Side-chain substitutions in a minibinder against a fungal A/B barrel protein

The starting design was a helical minibinder of 73 residues. Its second and third helices, and the loop that followed, lay against a stress-response A/B barrel domain-containing protein from Schizophyllaceae. All structures and binding outcomes described here were computed, and none was measured.

Target sequence: MPVAHIITFKLKEDVDLPAARKLFERVYEFKEICKKPDGTTYVKAIRGGKQVTEGLLGQLAKGWEYAFLFAFEFTTDLEYFLLKDPEHQKFAADFRPLLADAIALTFEDRAFE

Starting binder sequence: SRVEKIANSSFSKLLVKVVAEDLYEAGEPGDDDEVARKAVAEKIENALGFSKLEDEEILQELVRRVKAEFAKQ

Predicted structure:
Amino acid sequence: MPVAHIITFKLKEDVDLPAARKLFERVYEFKEICKKPDGTTYVKAIRGGKQVTEGLLGQLAKGWEYAFLFAFEFTTDLEYFLLKDPEHQKFAADFRPLLADAIALTFEDRAFE
Amino acid sequence: SRVEKIANSSFSKLLVKVVAEDLYEAGEPGDDDEVARKAVAEKIENALGFSKLEDEEILQELVRRVKAEFAKQ
Repeated sequence: MPVAHIITFKLKEDVDLPAARKLFERVYEFKEICKKPDGTTYVKAIRGGKQVTEGLLGQLAKGWEYAFLFAFEFTTDLEYFLLKDPEHQKFAADFRPLLADAIALTFEDRAFE
Repeated sequence: SRVEKIANSSFSKLLVKVVAEDLYEAGEPGDDDEVARKAVAEKIENALGFSKLEDEEILQELVRRVKAEFAKQ
């Protein structure tokens, strides 16, 4: 079943934003560098960015500052990404210290029950 | 039980296996309660960003399973 994983987050106040931006650009490399042990790539789509701050869309964001969405064909690929993929592990070690708060959401496409 | 259902999920089983293997490969005492507990908490936070597992019953069961899995190494 296709599955999506979304992380929405806020940065700590003292984070160096140019450094954080370089880290965010590394996320887009996952489509090419994240591979299962058999050498196949498995991250199907990546979208992300800074929450729009202007206008009503910014007002309704309730203070969340960034989001990334990852798409996978199978739940087992998402589990490998989160728990075993060495490129994700390297990224997470650099990413986690920058966070003031985050929410991770996971869902199968069209699963509403 | 609720705790058993959560701990038996595929994500939880893989988490337990990976944490136990990582502790063994690092030469850490993975049968020590504080060591296993810290490793589980850190793995969750790294895997899911900043997320913390606040349900103590679930955490204790995952820790128990990590220690058991470590003993098999």

On the binder's second helix, S10 and the backbone of F11 hydrogen-bonded to the target's E79, while F11, L14, L15 and V18 together covered target residues E79, L82, L83 and K84. On the third helix, K43 met the target's L83, A47 its L82 and L48 its A104, and E45 and N46 made a salt bridge and a hydrogen bond, respectively, to its R96. The binder's loop residue F50 rested on target residues L99, A100 and D101. Each variant was built from the working design, the best so far, and compared with it.

Consider F11N, L14N and E21D, which together were predicted to weaken binding greatly. No reliable pose emerged. The binder's E21 had lacked a steady contact, but F11 and L14 had both covered the target's L83, and two small polar amides probably made a poor substitute for that nonpolar surface.

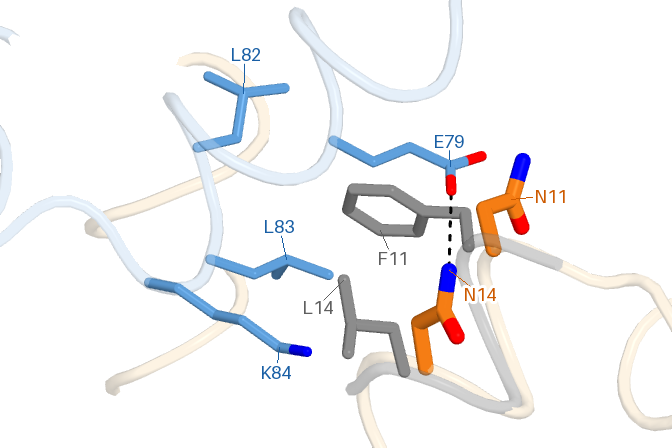
F11N and L14N near target E79, L82, L83 and K84, with old side chains in gray, new ones in orange and target residues in blue. These views use one predicted model apiece and draw its polar contacts as dashes; some don't hold up in repeat predictions, and the text doesn't count them.

Binding was evaluated for E45D with F50M, and the prediction was less favorable. These substitutions shortened the acid paired with the target's R96 and put a flexible chain in place of the ring on its L99. The variant could not be placed with confidence, so the cause remained unclear.

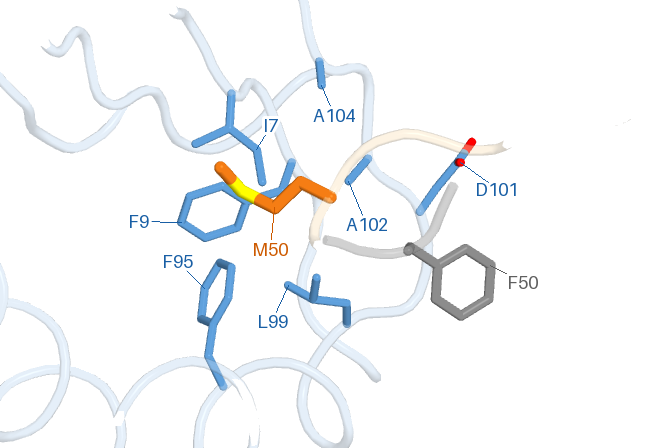
F50M, laid onto the earlier design's pose, near target I7, F95, L99 and D101.

With F50V and S51F in place, the binder was expected to underperform the working design. The loop's V50 touched the target's A92, R96 and L99, and F51 reached its strand residues H5, I7, I103 and A104. However, the pose shifted and the binder's K43 lost hold of the target's L83. Moving the ring along the loop may have cost more than it gained.

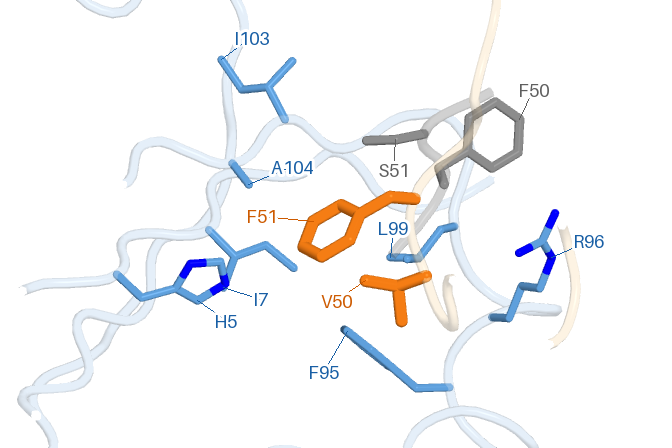
F50V and S51F among target H5, I7, R96, L99, I103 and A104.

Consider L15Y with N46Y, a pair that lowered predicted binding. The binder's Y15 still lay on the target's L83, while Y46 leaned against its R96 without the asparagine's hydrogen bond. The added bulk apparently offered no useful improvement in fit.

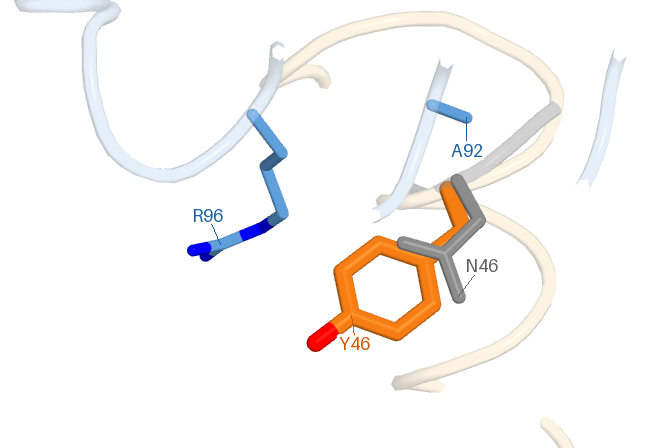
N46Y beside target A92 and R96.

Binding was evaluated for F11E, E45D and L48Y, which left the prediction about level. The binder's E11 touched only the target's E79, but Y48 moved from the target's A104 onto L82 and L83, perhaps replacing the lost ring. The shorter D45 kept the salt bridge to target R96, and the binder's E21 formed one with target K84.

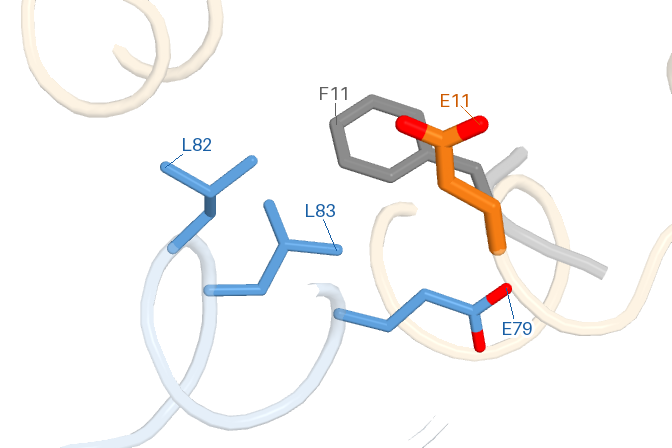
F11E beside target E79, L82 and L83.

With Y24F and F50L in place, modelled binding fell below that of the working design, and the pose was uncertain. The binder's Y24 had no steady contact to lose. Suspicion therefore fell on the leucine, which may have covered target residues L99 to D101 less well than the ring had.

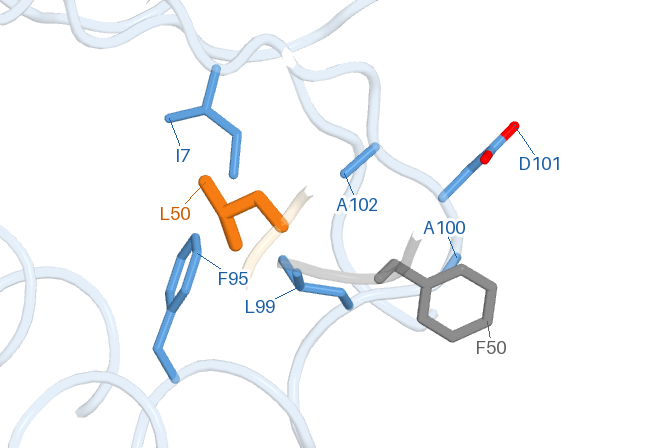
F50L, laid onto the earlier design's pose, near target L99, A100 and D101.

Consider L14E with L48V, which made little difference to predicted binding. The binder's E14 stayed against the target's L83 and formed a salt bridge with its K84, and V48 still reached its A104. The new charge pair may have offset losses, including the hydrogen bond from binder N46 to target R96.

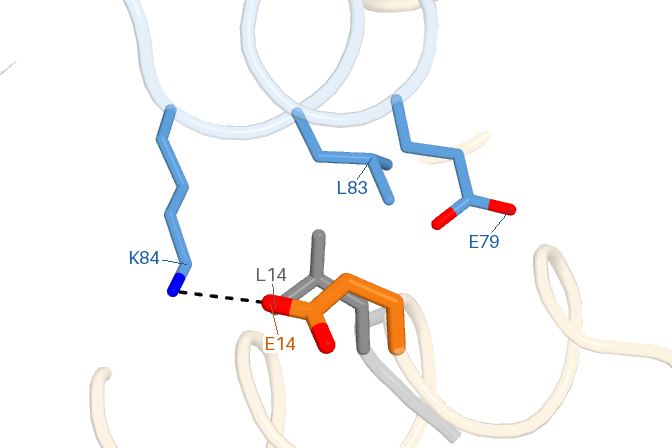
L14E near target E79, L83 and K84.

Binding was evaluated for L14D, F50L and S51I, and the computed result was poorer. No dependable pose was found. Aspartate has less reach and less nonpolar surface than glutamate, so it may have suited the target's L83 and K84 less well, although the loop substitutions could equally have been responsible.

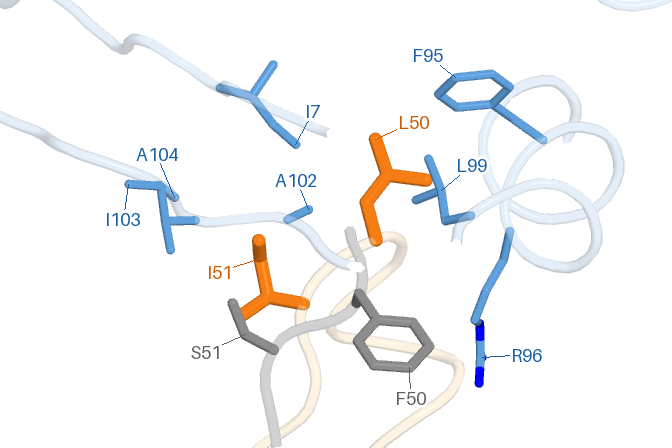
F50L and S51I near target I7, R96, L99 and A104.

With E28K, E45D and F50M in place, the binder was predicted to outbind the working design, and all three were carried forward. D45 kept the salt bridge to the target's R96, while M50 lay along its R96, L99, A100 and D101. Those two substitutions had fared worse as a pair, so E28K made the difference between the two variants. Yet K28, in a binder loop, had no steady target contact, and its charge reversal presumably acted indirectly.

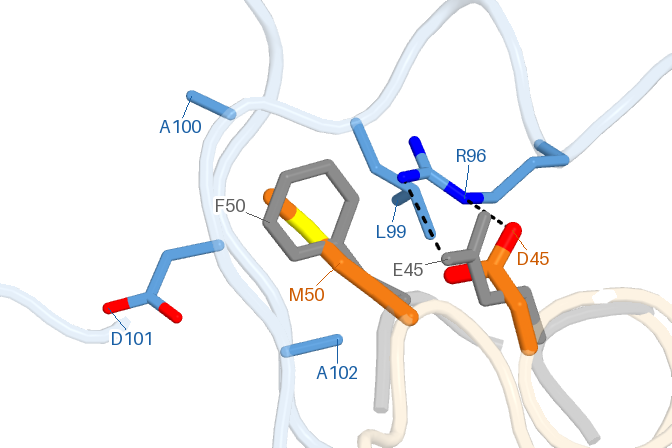
F50M and E45D beside target R96, L99, A100 and D101.

Consider F11M with L48Y, which reduced the expected strength of binding. The binder's M11 retained contact with the target's E79 and L83 but no longer reached L82. Y48 touched that target leucine, as L48 already had in the working design, and so seemed to offer little compensation.

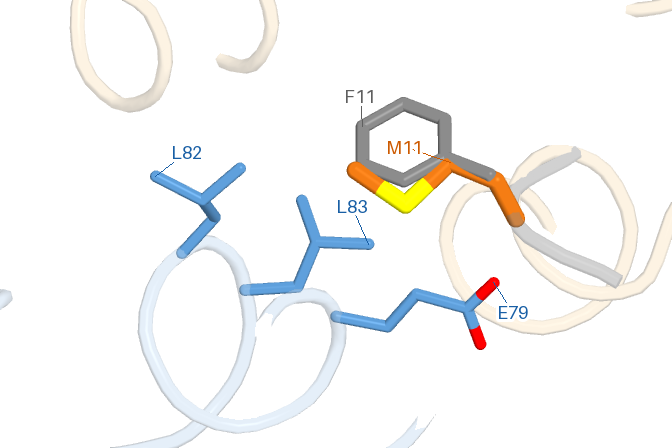
F11M near target E79, L82 and L83.

Binding was evaluated for A41Q, L59M and F70W, which improved the prediction and joined the working design. None of these positions, on the binder's third and fourth helices, touched the target steadily. Elsewhere, the binder's L48 returned to target A104 and its G49 backbone bonded to target R96, while K43 lost its hydrogen bond. A subtle reseating was possible, but the contacts did not single out a cause.

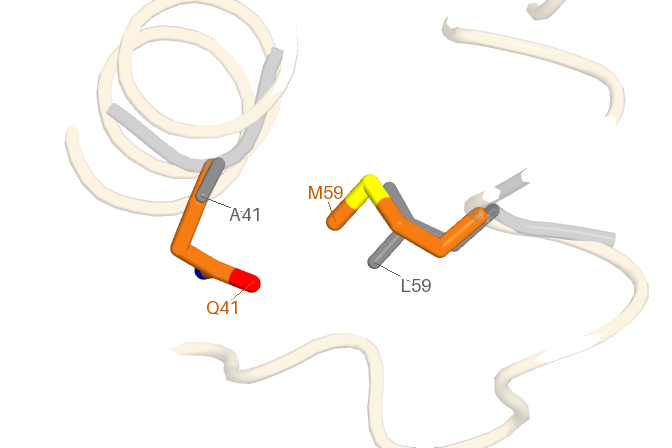
A41Q and L59M, with no target residue close enough to be drawn.

With L14E, A47S and M50F in place, predicted binding fell far short of the working design. The binder's E14 again paired with target K84, and S47 hydrogen-bonded to the backbone of target L82. However, F50 missed the target's A100 and D101, and the bond from binder G49 to target R96 disappeared. The new polar contacts apparently could not make up for a poorer fit at the loop.

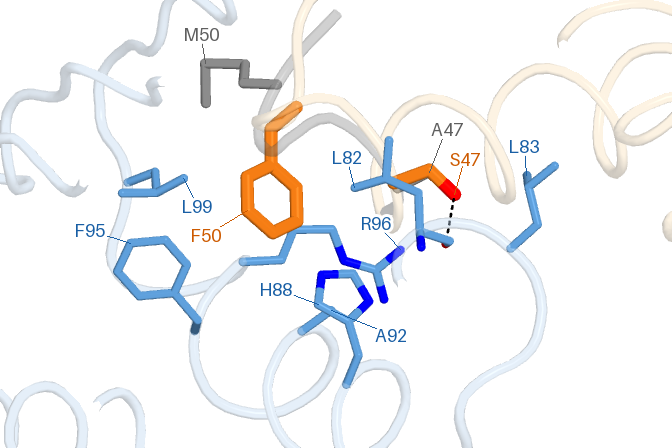
M50F and A47S near target L82, L83, R96 and L99.

Consider S10D, V18I and E21S, for which modelled binding dropped sharply and no credible pose remained. D10 put a negative charge where the binder's serine had hydrogen-bonded to the target's acidic E79, making repulsion a plausible cause. The other two substitutions altered the binder near target K84 and may have contributed.

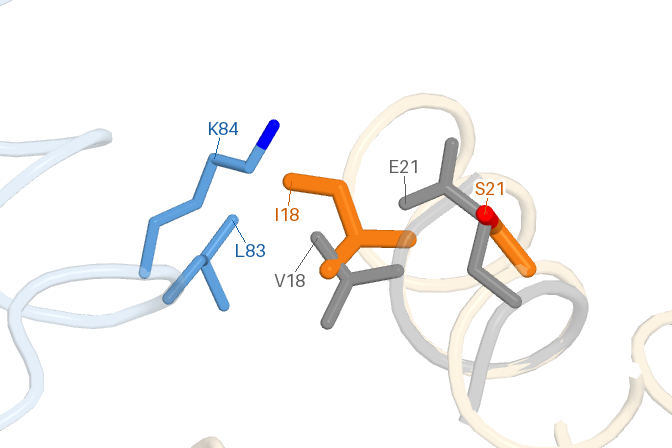
V18I and E21S near target L83 and K84.

Binding was evaluated for V18A with L48I, and the predicted loss was large. The binder's A18 only grazed the target's L83 and K84, and I48 scarcely reached its I7 and A104. Loosened packing at both sites probably outweighed a new salt bridge between binder E21 and target K84.

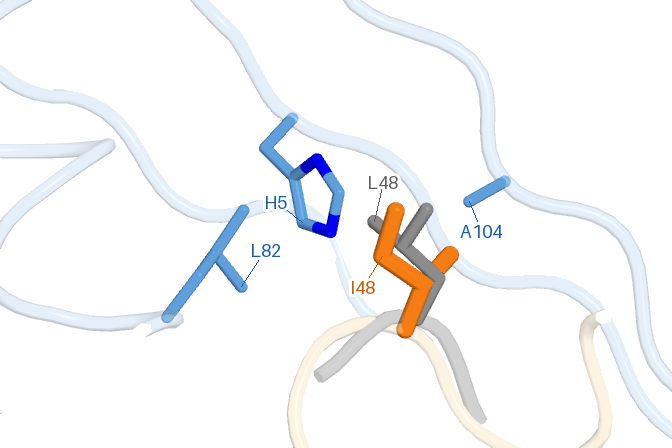
L48I near target H5, L82 and A104.

With F11M and N46L in place, the binder was expected roughly to match the working design. M11 again gave up the target's L82, but the binder's L48 moved over to it. L46 settled against target A92 and R96, which the asparagine had only brushed in the working design. These gains may have balanced the losses.

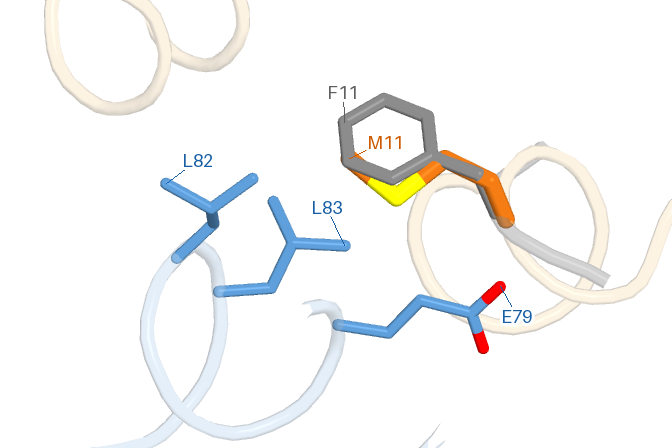
F11M beside target E79, L82 and L83.

Consider R2Y with E25K, which strengthened predicted binding and were both retained. Neither position, on the binder's first and second helices respectively, made a steady target contact, and the binder's M50 lost touch with target R96. The contacts did not account for the gain, though E25K, like E28K, turned an acid into a lysine.

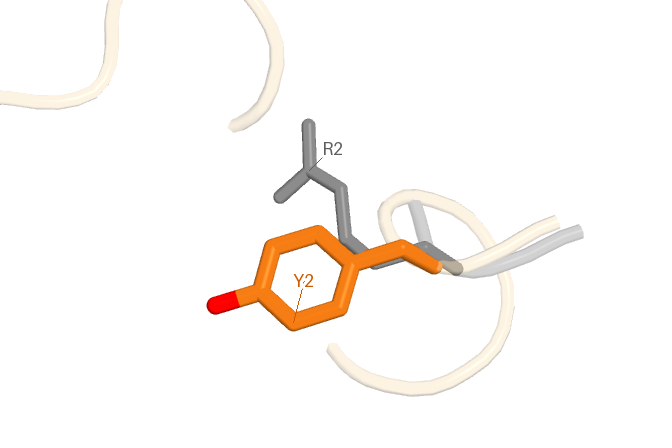
R2Y, with no target residue near enough to be shown.

Binding was evaluated for F11L with N46D, and the computed outcome was much worse. The binder's L11 failed to reach the target's L82. D46 formed a salt bridge with target R96 but lost the asparagine's packing against it, and binder M50 slipped off target D101. A second acid next to the binder's D45 may have been a poor exchange for close fit.

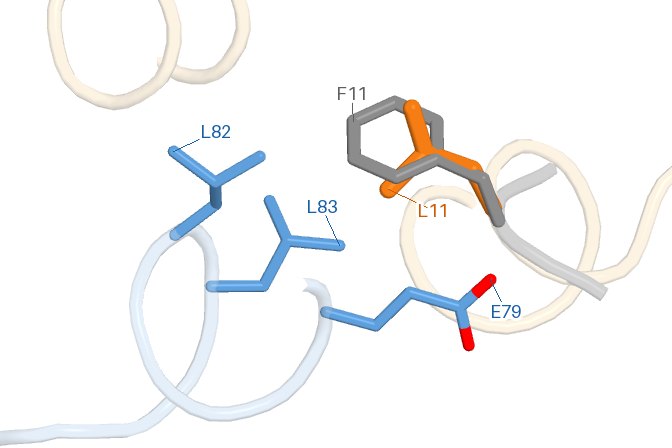
F11L near target E79, L82 and L83.

With V18A, L48I and M50L in place, the binder was predicted to bind far less well than the working design. A18 and I48 again made only glancing contacts, and L50 kept the target's L99 but lost A100 and D101. Because the first two substitutions had already fared badly together, the leucine's share was uncertain.

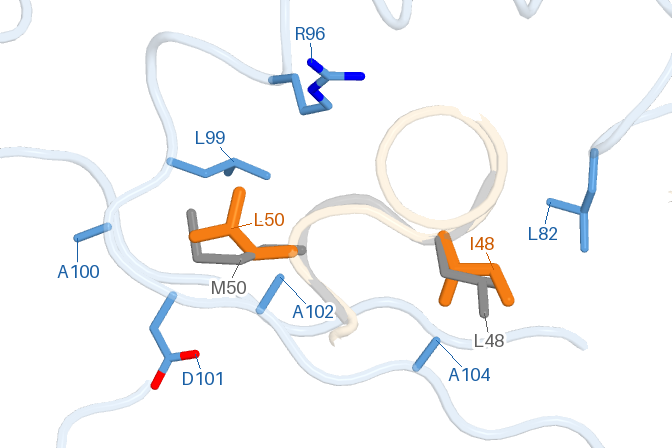
M50L and L48I near target L82, L99, A100, D101 and A104.

The best design overall carried R2Y, E25K, E28K, A41Q, E45D, F50M, L59M and F70W. Its interface was modelled with confidence, and its predicted binding was far better than that of the starting design.

Final binder sequence: SYVEKIANSSFSKLLVKVVAEDLYKAGKPGDDDEVARKAVQEKIDNALGMSKLEDEEIMQELVRRVKAEWAKQ

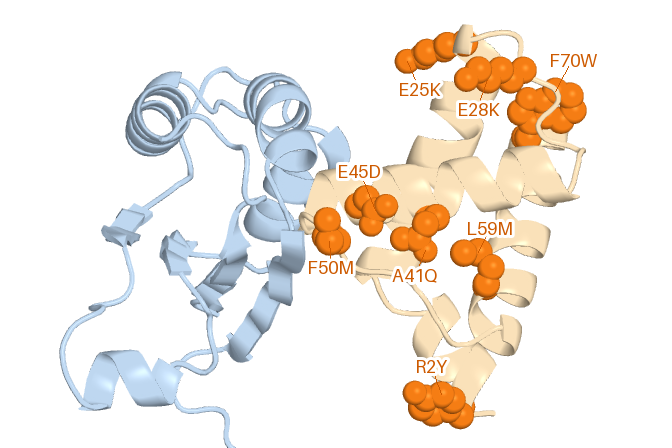
The final complex, with the target in pale blue, the binder in pale orange and side chains that differ from the start as orange spheres.

For this target, the predictions favored nonpolar cover of its L82, L83 and the stem of K84, supplied by the binder's F11, L14, L15, V18 and A47, with S10 as a neutral hydrogen-bond partner for target E79. Other residues at binder positions 11 and 14 were tolerated only alongside apparently compensating contacts. The target's R96 was best served by an acid at binder position 45 and a neutral, close-fitting residue at 46. Leucine at 48 suited the target's A104, and methionine at 50 spanned its L99 to D101, though methionine was favored only in company with K28.

The predictions argued against an acid at binder position 10 or 46, small polar residues at 11 and 14 together, alanine at 18 combined with isoleucine at 48, and leucine or valine at 50, although each was tested only in combination. Added salt bridges did not rescue loose packing. Every predicted improvement included substitutions away from the interface, so the favored approach was to preserve the contacting surface while varying the residues around it.